# A minibinder against the ferritin-like protein YciE

The target was the ferritin-like metal-binding protein YciE from Halomonas.

Target sequence: MPNVVPKGPTRYLLPEDQLMLSCDKQIQEKHHYRGFMLSFLTVDLAISHIMGELSRECEKRLASLIDTAKKLQLAEDLYTSEAYRNIPADIRRQHTFVVDDNNAQQALSHALAVADHSLCFHELLLESTRTPELRELLEQLVDQKRNACRIIEEIREA

Starting binder sequence: MEEEVEQIFESLKKRFGDDDKYEEHKKILEKIVKISEENEYPKEKVLKIIKEAVLKKKKKTDKEKQMLGHALLLYVILFDDYDDEVFKIKKLIL

Structure prediction before any mutation:
């Protein structure tokens, strides 16, 4: 269920659950941005590059989440980079190549929806956290995701 | 999959049919399809063809990069392969 957004009373989530949910979201986002990078490769190299950079940022955030989990002695065996190397089939099927201006705008709207969903998801996680170290990390992630949304919106308006 | 392959060939023709390198890249796509249908180790052979085409010239125009992009996307469709090697080749194209 790609739209697993914590509903309402998330204040009872344990830190390891929050880390796991955030890691899962970063991995999904990474794969979506890789899909967009390939989709635009045939028609717009600048957009393809930006999507690749957004994917790389997801990888960096995933590394930070895993490092924080290790430092807090939480979920120490949950995630390795090898376990999440392959794109899930349901995400892969959402990405076709861009063939005209209508397809390009639809793909950019899809990219914004992915970014906005992740932003809203992490805003809810931030509201539910009681761990200072995790709060600090989630604040950084939320700021980064606001920036990602702004970048994609600027591409759509150009 | 057959419809998606046709769309890639149509995209190349529509965008670059008047380009002097169109026939060269069309032949690359045709070779990829042929290898995918009848060869042992088709995945490795196709990746080699794409890498050789990408490395033939260090500096590429945006049109050349986009035409090579069609070959890489065709590979992805035919082999359902989004592994790291695809993204390494994409980096070499750009």
């Amino acid at each position: 269920m790609p739209n697993v957004v914590p509903k309402g009373p998330t204040r009872y989530l344990l830190p390891e659950d929050q880390l796991m949910l955030s890691c899962d979201k970063q991995i999904q986002e990474k794969h979506h941005y890789r899909g967009f990078m390939l989709s635009f490769l045939t028609v717009d190299l600048a957009i393809s590059h930006i999507m690749g950079e957004l994917s790389r940022e997801c990888e960096k955030r995933l590394a930070s989440l895993i490092d924080t989990a290790k430092k807090l002695q939480l979920a120490e065996d949950l995630y390795t980079s090898e376990a999440y190397r392959n794109i899930p089939a349901d995400i892969r099927r959402q990405h076709t190549f861009v063939v005209d201006d209508n397809n390009a705008q639809q793909a950019l709207s899809h990219a914004l929806a992915v970014a906005d969903h992740s932003l809203c998801f992490h805003e809810l996680l931030l509201e539910s956290t009681r761990t200072p170290e995790l709060r600090e990390l989630l604040e950084q992630l939320v700021d980064q995701k606001r920036n990602a949304c702004r970048i994609i919106e600027e591409i759509r308006e150009a | 999959m057959e419809e998606e392959v046709e769309q890639i060939f149509e995209s190349l023709k529509k965008r670059f049919g008047d380009d002097d390198k169109y026939e060269e890249h069309k032949k690359i796509l045709e070779k990829i399809v042929k290898i995918s249908e009848e060869n042992e180790y088709p995945k490795e052979k196709v990746l080699k063809i794409i890498k050789e085409a990408v490395l033939k010239k260090k500096k590429k125009t945006d049109k050349e990069k986009q035409m090579l992009g069609h070959a890489l996307l065709l590979y992805v469709i035919l082999f359902d392969d989004y592994d790291d090697e695809v993204f390494k080749i994409k980096k070499l194209i750009l």

All structures and binding outcomes described here were predicted by computation, and none was measured in an assay.

## 1. R15->Q

In summary, R15->Q was a neutral change in predicted binding. In helix 1 of the starting binder, R15 lay against target V43. Glutamine instead made a hydrogen bond to the backbone of target T42, as did binder Q66. The new polar contacts may simply have offset the lost packing, and the starting design remained the current lead.

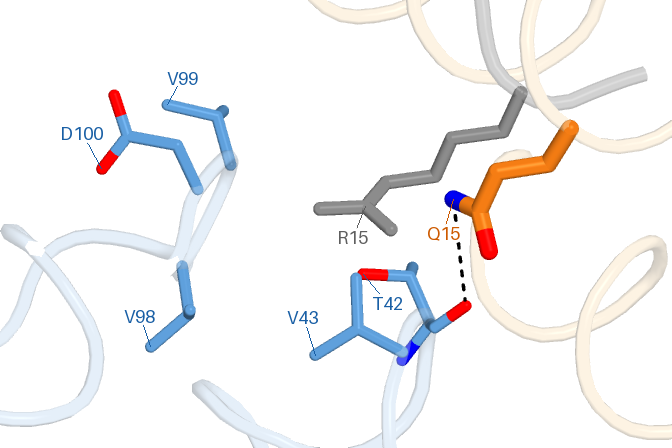
R15->Q beside target T42, V43 and V98 to D100, with the old side chain in gray, the new one in orange and target residues in blue. The close-ups each come from a single predicted structure, whose polar contacts are dashed; the text counts only contacts that most of the models share.

## 2. D80->L

Introducing D80->L brought a decline in predicted binding. D80, in the binder loop between helices 4 and 5, had rested against target R92 and formed a salt bridge with it. The leucine design could not be placed reliably on the target. A hydrocarbon side chain cannot pair with arginine's charge, which was a plausible cause, and aspartate was retained.

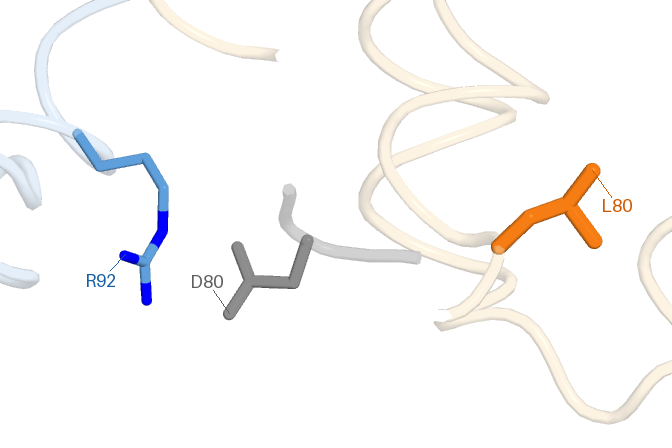
D80->L near target R92, with the variant laid onto the earlier design's pose.

## 3. Q7->A

With Q7->A made, binding to the target was expected to be better. Q7, in binder helix 1, had leaned on the ring of target F97, whereas alanine touched the neighboring target V98. A small methyl group probably suited this nonpolar patch better than a long side chain ending in an amide, which is costly to withdraw from water. The design became the current lead.

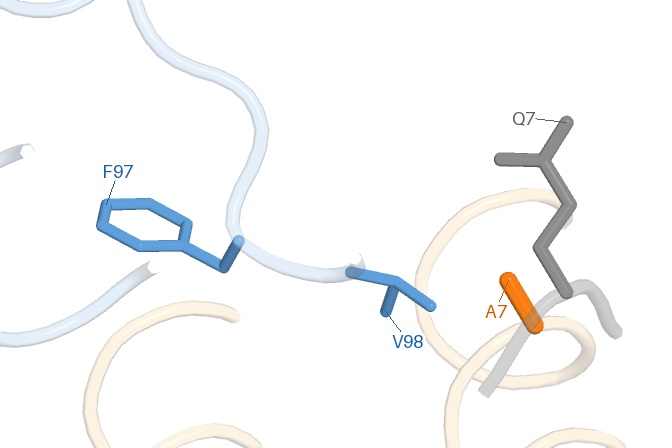
Q7->A with target F97 and V98.

## 4. Y82->V

The predicted affinity of the Y82->V design, set against the current lead, came out ahead. Y82, in the binder loop after helix 4, had contacted target L38, I87 and F97. Valine kept L38 and I87, exchanged F97 for target R92, and formed a backbone-to-backbone hydrogen bond with I87.

Elsewhere, binder L73 reached target T42, binder F87 reached target I87, and binder D80 gained a backbone hydrogen bond with target R92. Binder I77 left target F97, and binder D84 lost its salt bridge to target R34. The smaller side chain may have let the loop settle closer while preserving its nonpolar contacts. V82 was carried forward with A7.

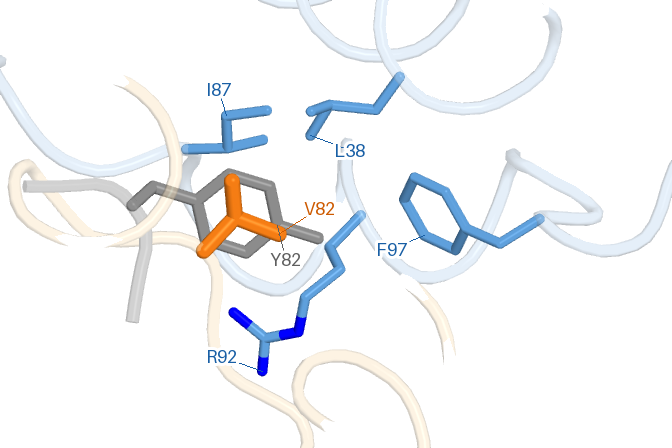
Y82->V among target L38, I87, R92 and F97.

## 5. D81->V

The computed verdict on D81->V was a large setback. D81, in the same binder loop, had only grazed target R92, yet the valine design yielded no trustworthy binding arrangement. So faint a contact did not explain the loss. Aspartate may have supported a loop shape that valine, branched close to the backbone, could not easily adopt. The mutation was dropped.

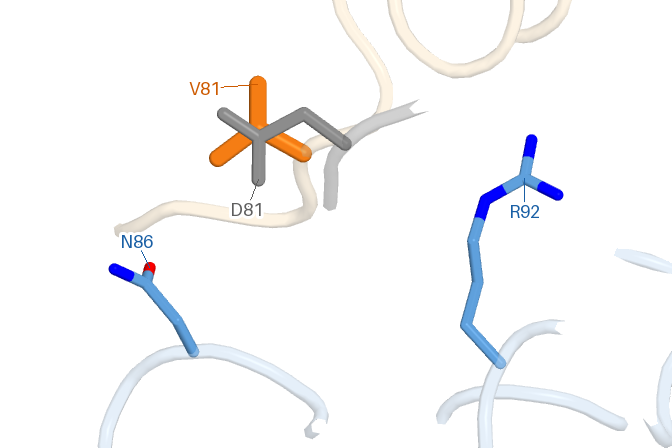
D81->V near target N86 and R92.

## 6. V76->L

Introducing V76->L produced a steep decline in modelled binding. V76, in binder helix 4, had sat against target F97, and with leucine there the position of the binder became uncertain. Both residues are nonpolar, so the likely difficulty was steric, with leucine reaching farther than the space allowed. The current lead kept valine.

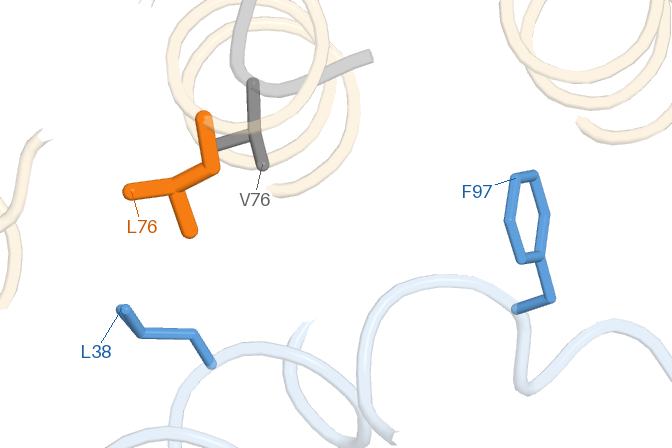
V76->L with target L38 and F97.

## 7. L73->Y

Once L73->Y was made, binding was predicted to be better. L73, in binder helix 4, had contacted target L38, T42 and F97. Tyrosine lay against target L38, L41 and F97, and the binder shifted on the target. Binder A7, I8 and S11 all came onto F97, while binder V76 left it and binder D62 and Q66 left target L45.

The broad aromatic ring probably filled this hydrophobic surface more fully, although the new fit of helix 1 may also have contributed. Y73 joined A7 and V82 in the current lead.

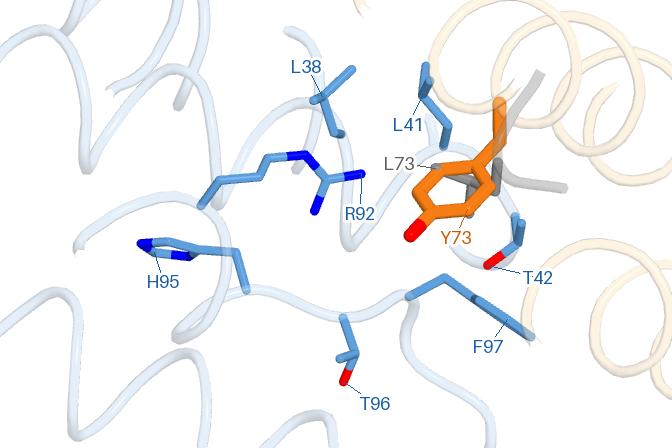
L73->Y amid target L38, L41, T42, R92 and H95 to F97.

## 8. F87->I

In computed affinity, the F87->I design came out far behind the current lead. F87, in binder helix 5, had spread across target R34, M37 and R56, and no dependable complex emerged with isoleucine. A flat ring can lie along arginine and methionine side chains in a way that a compact, branched group presumably could not reproduce. Phenylalanine stayed.

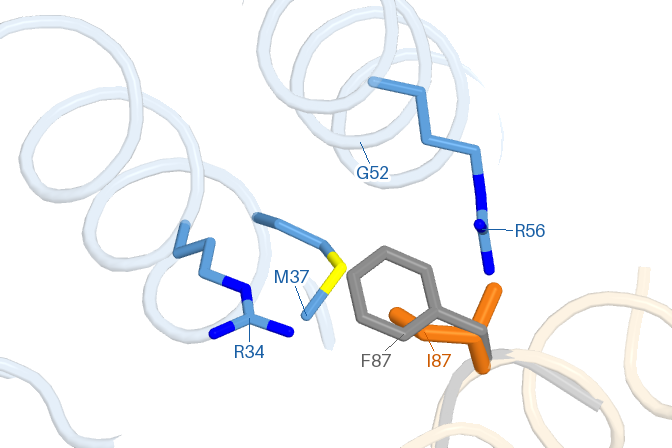
F87->I laid onto the earlier design's pose, with target R34, M37, G52 and R56.

## 9. Q66->K

In brief, Q66->K was a predicted setback. Q66, in binder helix 4, had touched target T42 and V43 and made a hydrogen bond to the V43 backbone. Lysine still touched both residues but lacked the bond. This suggested that the amide supplied a well-placed polar interaction that a flexible, charged side chain did not replace. The mutation was not kept.

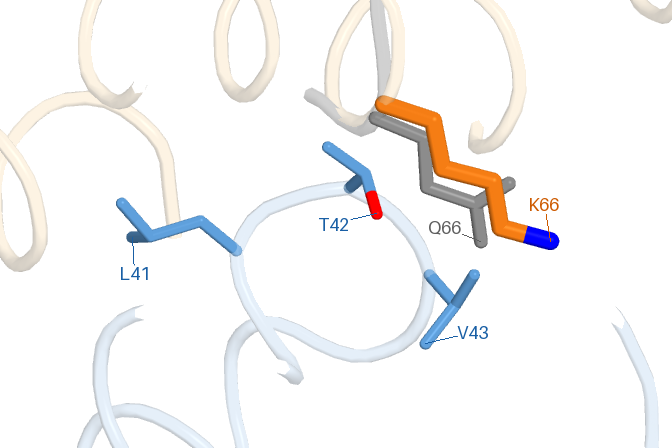
Q66->K beside target L41, T42 and V43.

## 10. Y73->E

Introducing Y73->E led to a sharp fall in predicted binding. Binder Y73 had covered target L38, L41 and F97, whereas glutamate reached target T42 and F97 and neither leucine. The binder shifted, bringing its D62 and Q66 back to target L45 and its I77 back to F97. Binder S11 lost F97, binder L72 lost L41, and binder R15 lost a hydrogen bond to the T42 backbone.

A carboxylate was probably a poor match for a surface that had accepted leucine and favored tyrosine. The current lead was unchanged.

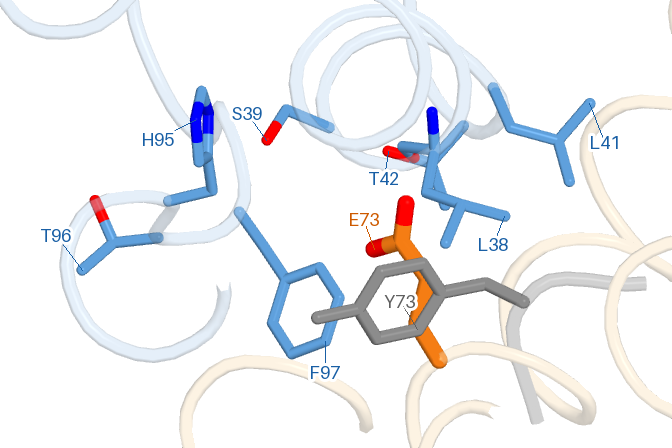
Y73->E with target L38, S39, L41, T42 and H95 to F97.

## 11. F87->L

With F87->L in place, binding was expected to be far poorer. Where the binder's phenylalanine had met target R34, M37 and R56, leucine held only M37, and binder V82 lost a backbone hydrogen bond with R34. Taken with the isoleucine result, this implied that hydrophobicity alone was insufficient and that the reach or flat face of the ring mattered. Leucine was rejected.

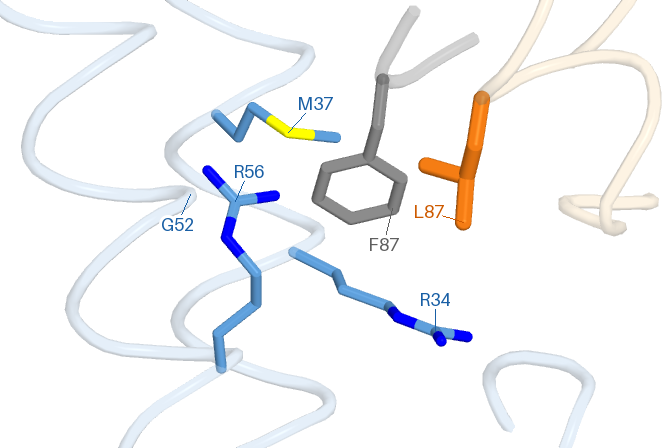
F87->L near target R34, M37, G52 and R56.

## 12. A7->I

Set against the current lead, the A7->I design came out behind in predicted affinity. Isoleucine touched target F97 as alanine had, but the adjacent binder I8 lost its own contact with that ring. Farther away, binder V82 lost its backbone hydrogen bond with target R34, and binder K90 gained target H49. The added bulk may have kept helix 1 from lying snugly on F97, and alanine was retained.

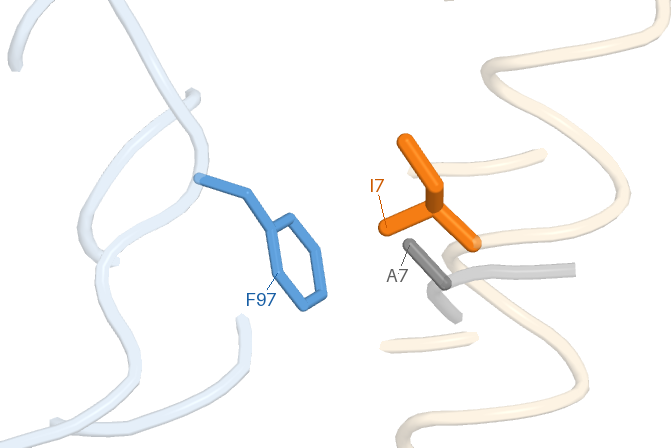
A7->I beside target F97.

## 13. A7->S

The modelled result of A7->S was a setback. Binder A7 had rested on target F97, but serine made no lasting contact with the target. A new salt bridge between binder D80 and target R92 did not make up the difference. Glutamine, isoleucine and serine had each fared worse than alanine, suggesting that this position needed to be both small and nonpolar. A7 stayed in the current lead.

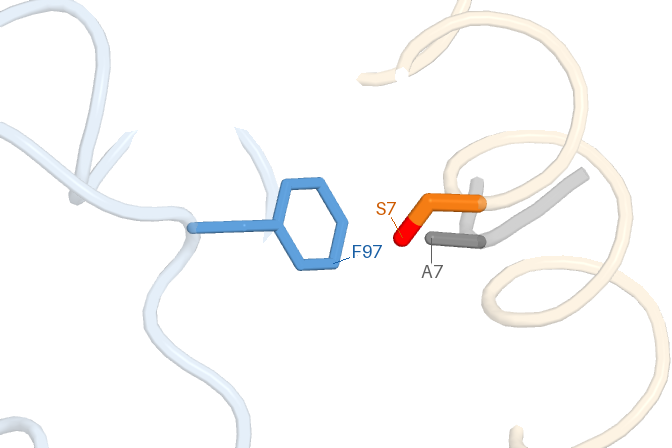
A7->S beside target F97.

## 14. D83->E

Introducing D83->E gave a large decline in computed binding. D83, in the binder loop before helix 5, had just brushed target R85, and glutamate made similarly faint contact with target R85 and N86. Binder D80 gained packing and a salt bridge with target R92, and binder V82 gained target I87. At the binder's C-terminus, however, I93 lost target L45 and L94 lost target H49.

The charge was unchanged, and the local contacts did not account for the drop. The extra methylene might have altered the loop enough to lift the far end of helix 5. The mutation was discarded.

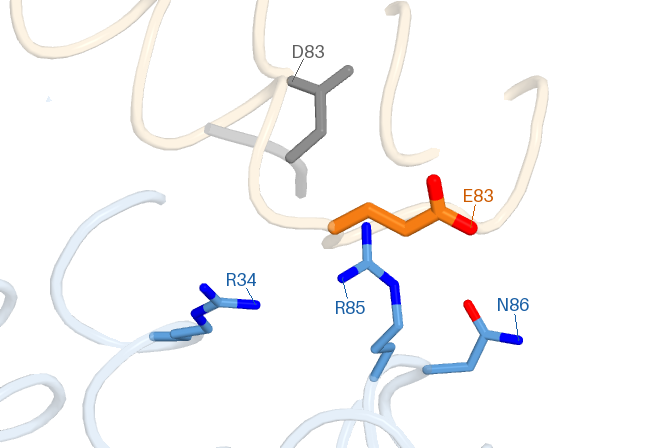
D83->E near target R34, R85 and N86.

## 15. V76->A

When V76->A was made, binding was predicted to be better. In the current lead, binder V76 lay against target L38, which alanine scarcely reached. The gains appeared elsewhere: binder D83 formed a salt bridge with target R34, and binder V86 met target M37 and L41. Meanwhile binder K65 left target L45, binder F87 left M37, and binder V82 lost its backbone hydrogen bond with R34.

Given the poor showing of leucine in an earlier background, less bulk at this point in helix 4 probably let the neighboring loop and helix seat more favorably. The design became the current lead.

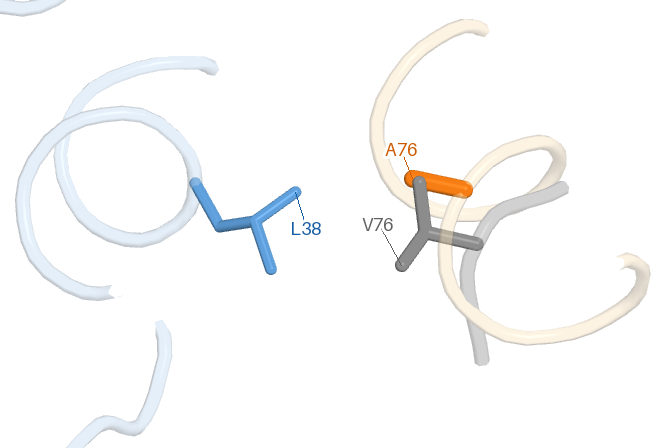
V76->A beside target L38.

## 16. F87->I

The predicted affinity of the F87->I design, this time carrying A76, came out far behind the current lead. Binder F87 now lay against target H49, E53 and R56, while isoleucine touched only target M37. Binder Y73 also lost a hydrogen bond to target R92, binder V86 lost M37, and binder K90 lost H49. The ring apparently remained important even with different partners, and it was kept.

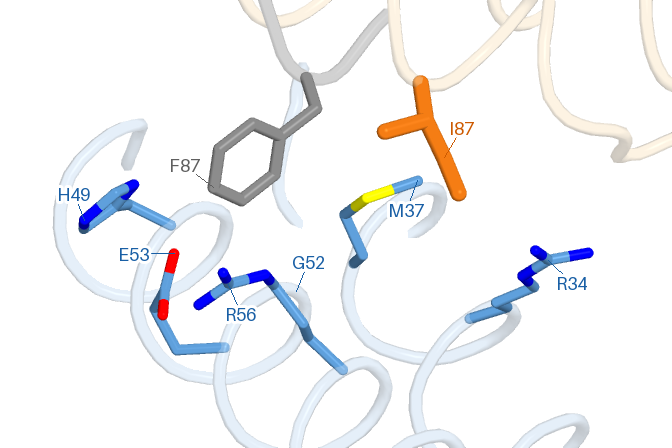
F87->I among target R34, M37, H49, G52, E53 and R56.

## The resulting binder

The best design overall was design 15, which combined Q7->A, L73->Y, V76->A and Y82->V. Its predicted binding was far better than that of the starting binder, and its interface was modelled with confidence.

Final binder sequence: MEEEVEAIFESLKKRFGDDDKYEEHKKILEKIVKISEENEYPKEKVLKIIKEAVLKKKKKTDKEKQMLGHALYLYAILFDDVDDEVFKIKKLIL

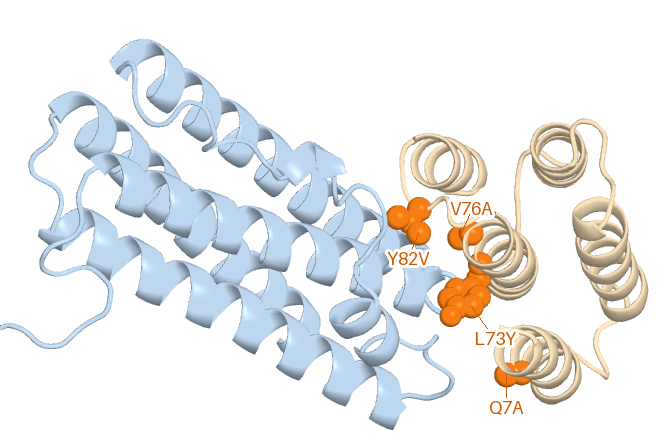
The whole final complex, with the target in pale blue, the binder in pale orange and the side chains that differ from the start as orange spheres.

## What the target wanted from a binder

The predictions favored nonpolar cover for target L38, L41 and F97, best supplied by tyrosine at binder position 73, which could also hydrogen-bond to target R92. They favored another aromatic residue, phenylalanine, at binder position 87, facing target H49, E53 and R56. Smaller nonpolar side chains did best elsewhere on the binder: alanine at 7 against target F97, alanine at 76 near target L38, and valine at 82 against target R34 and L38. Binder V86, K90, I93 and L94 extended the packing along the target from M37 to H49, although these positions were never varied.

Among polar residues, the predictions favored binder Q66 for its hydrogen bond to the target V43 backbone, along with the loop aspartates at binder positions 80, 81 and 83. In the final model, D80 bonded to target N86 and D83 paired with target R34.

On the binder, the predictions argued against added bulk at 7 or 76, a polar group at 7, lysine at 66, a negative charge at 73 and aliphatic substitutes at 87. They also disfavored nonpolar residues at 80 or 81, and even the modest lengthening of aspartate to glutamate at 83.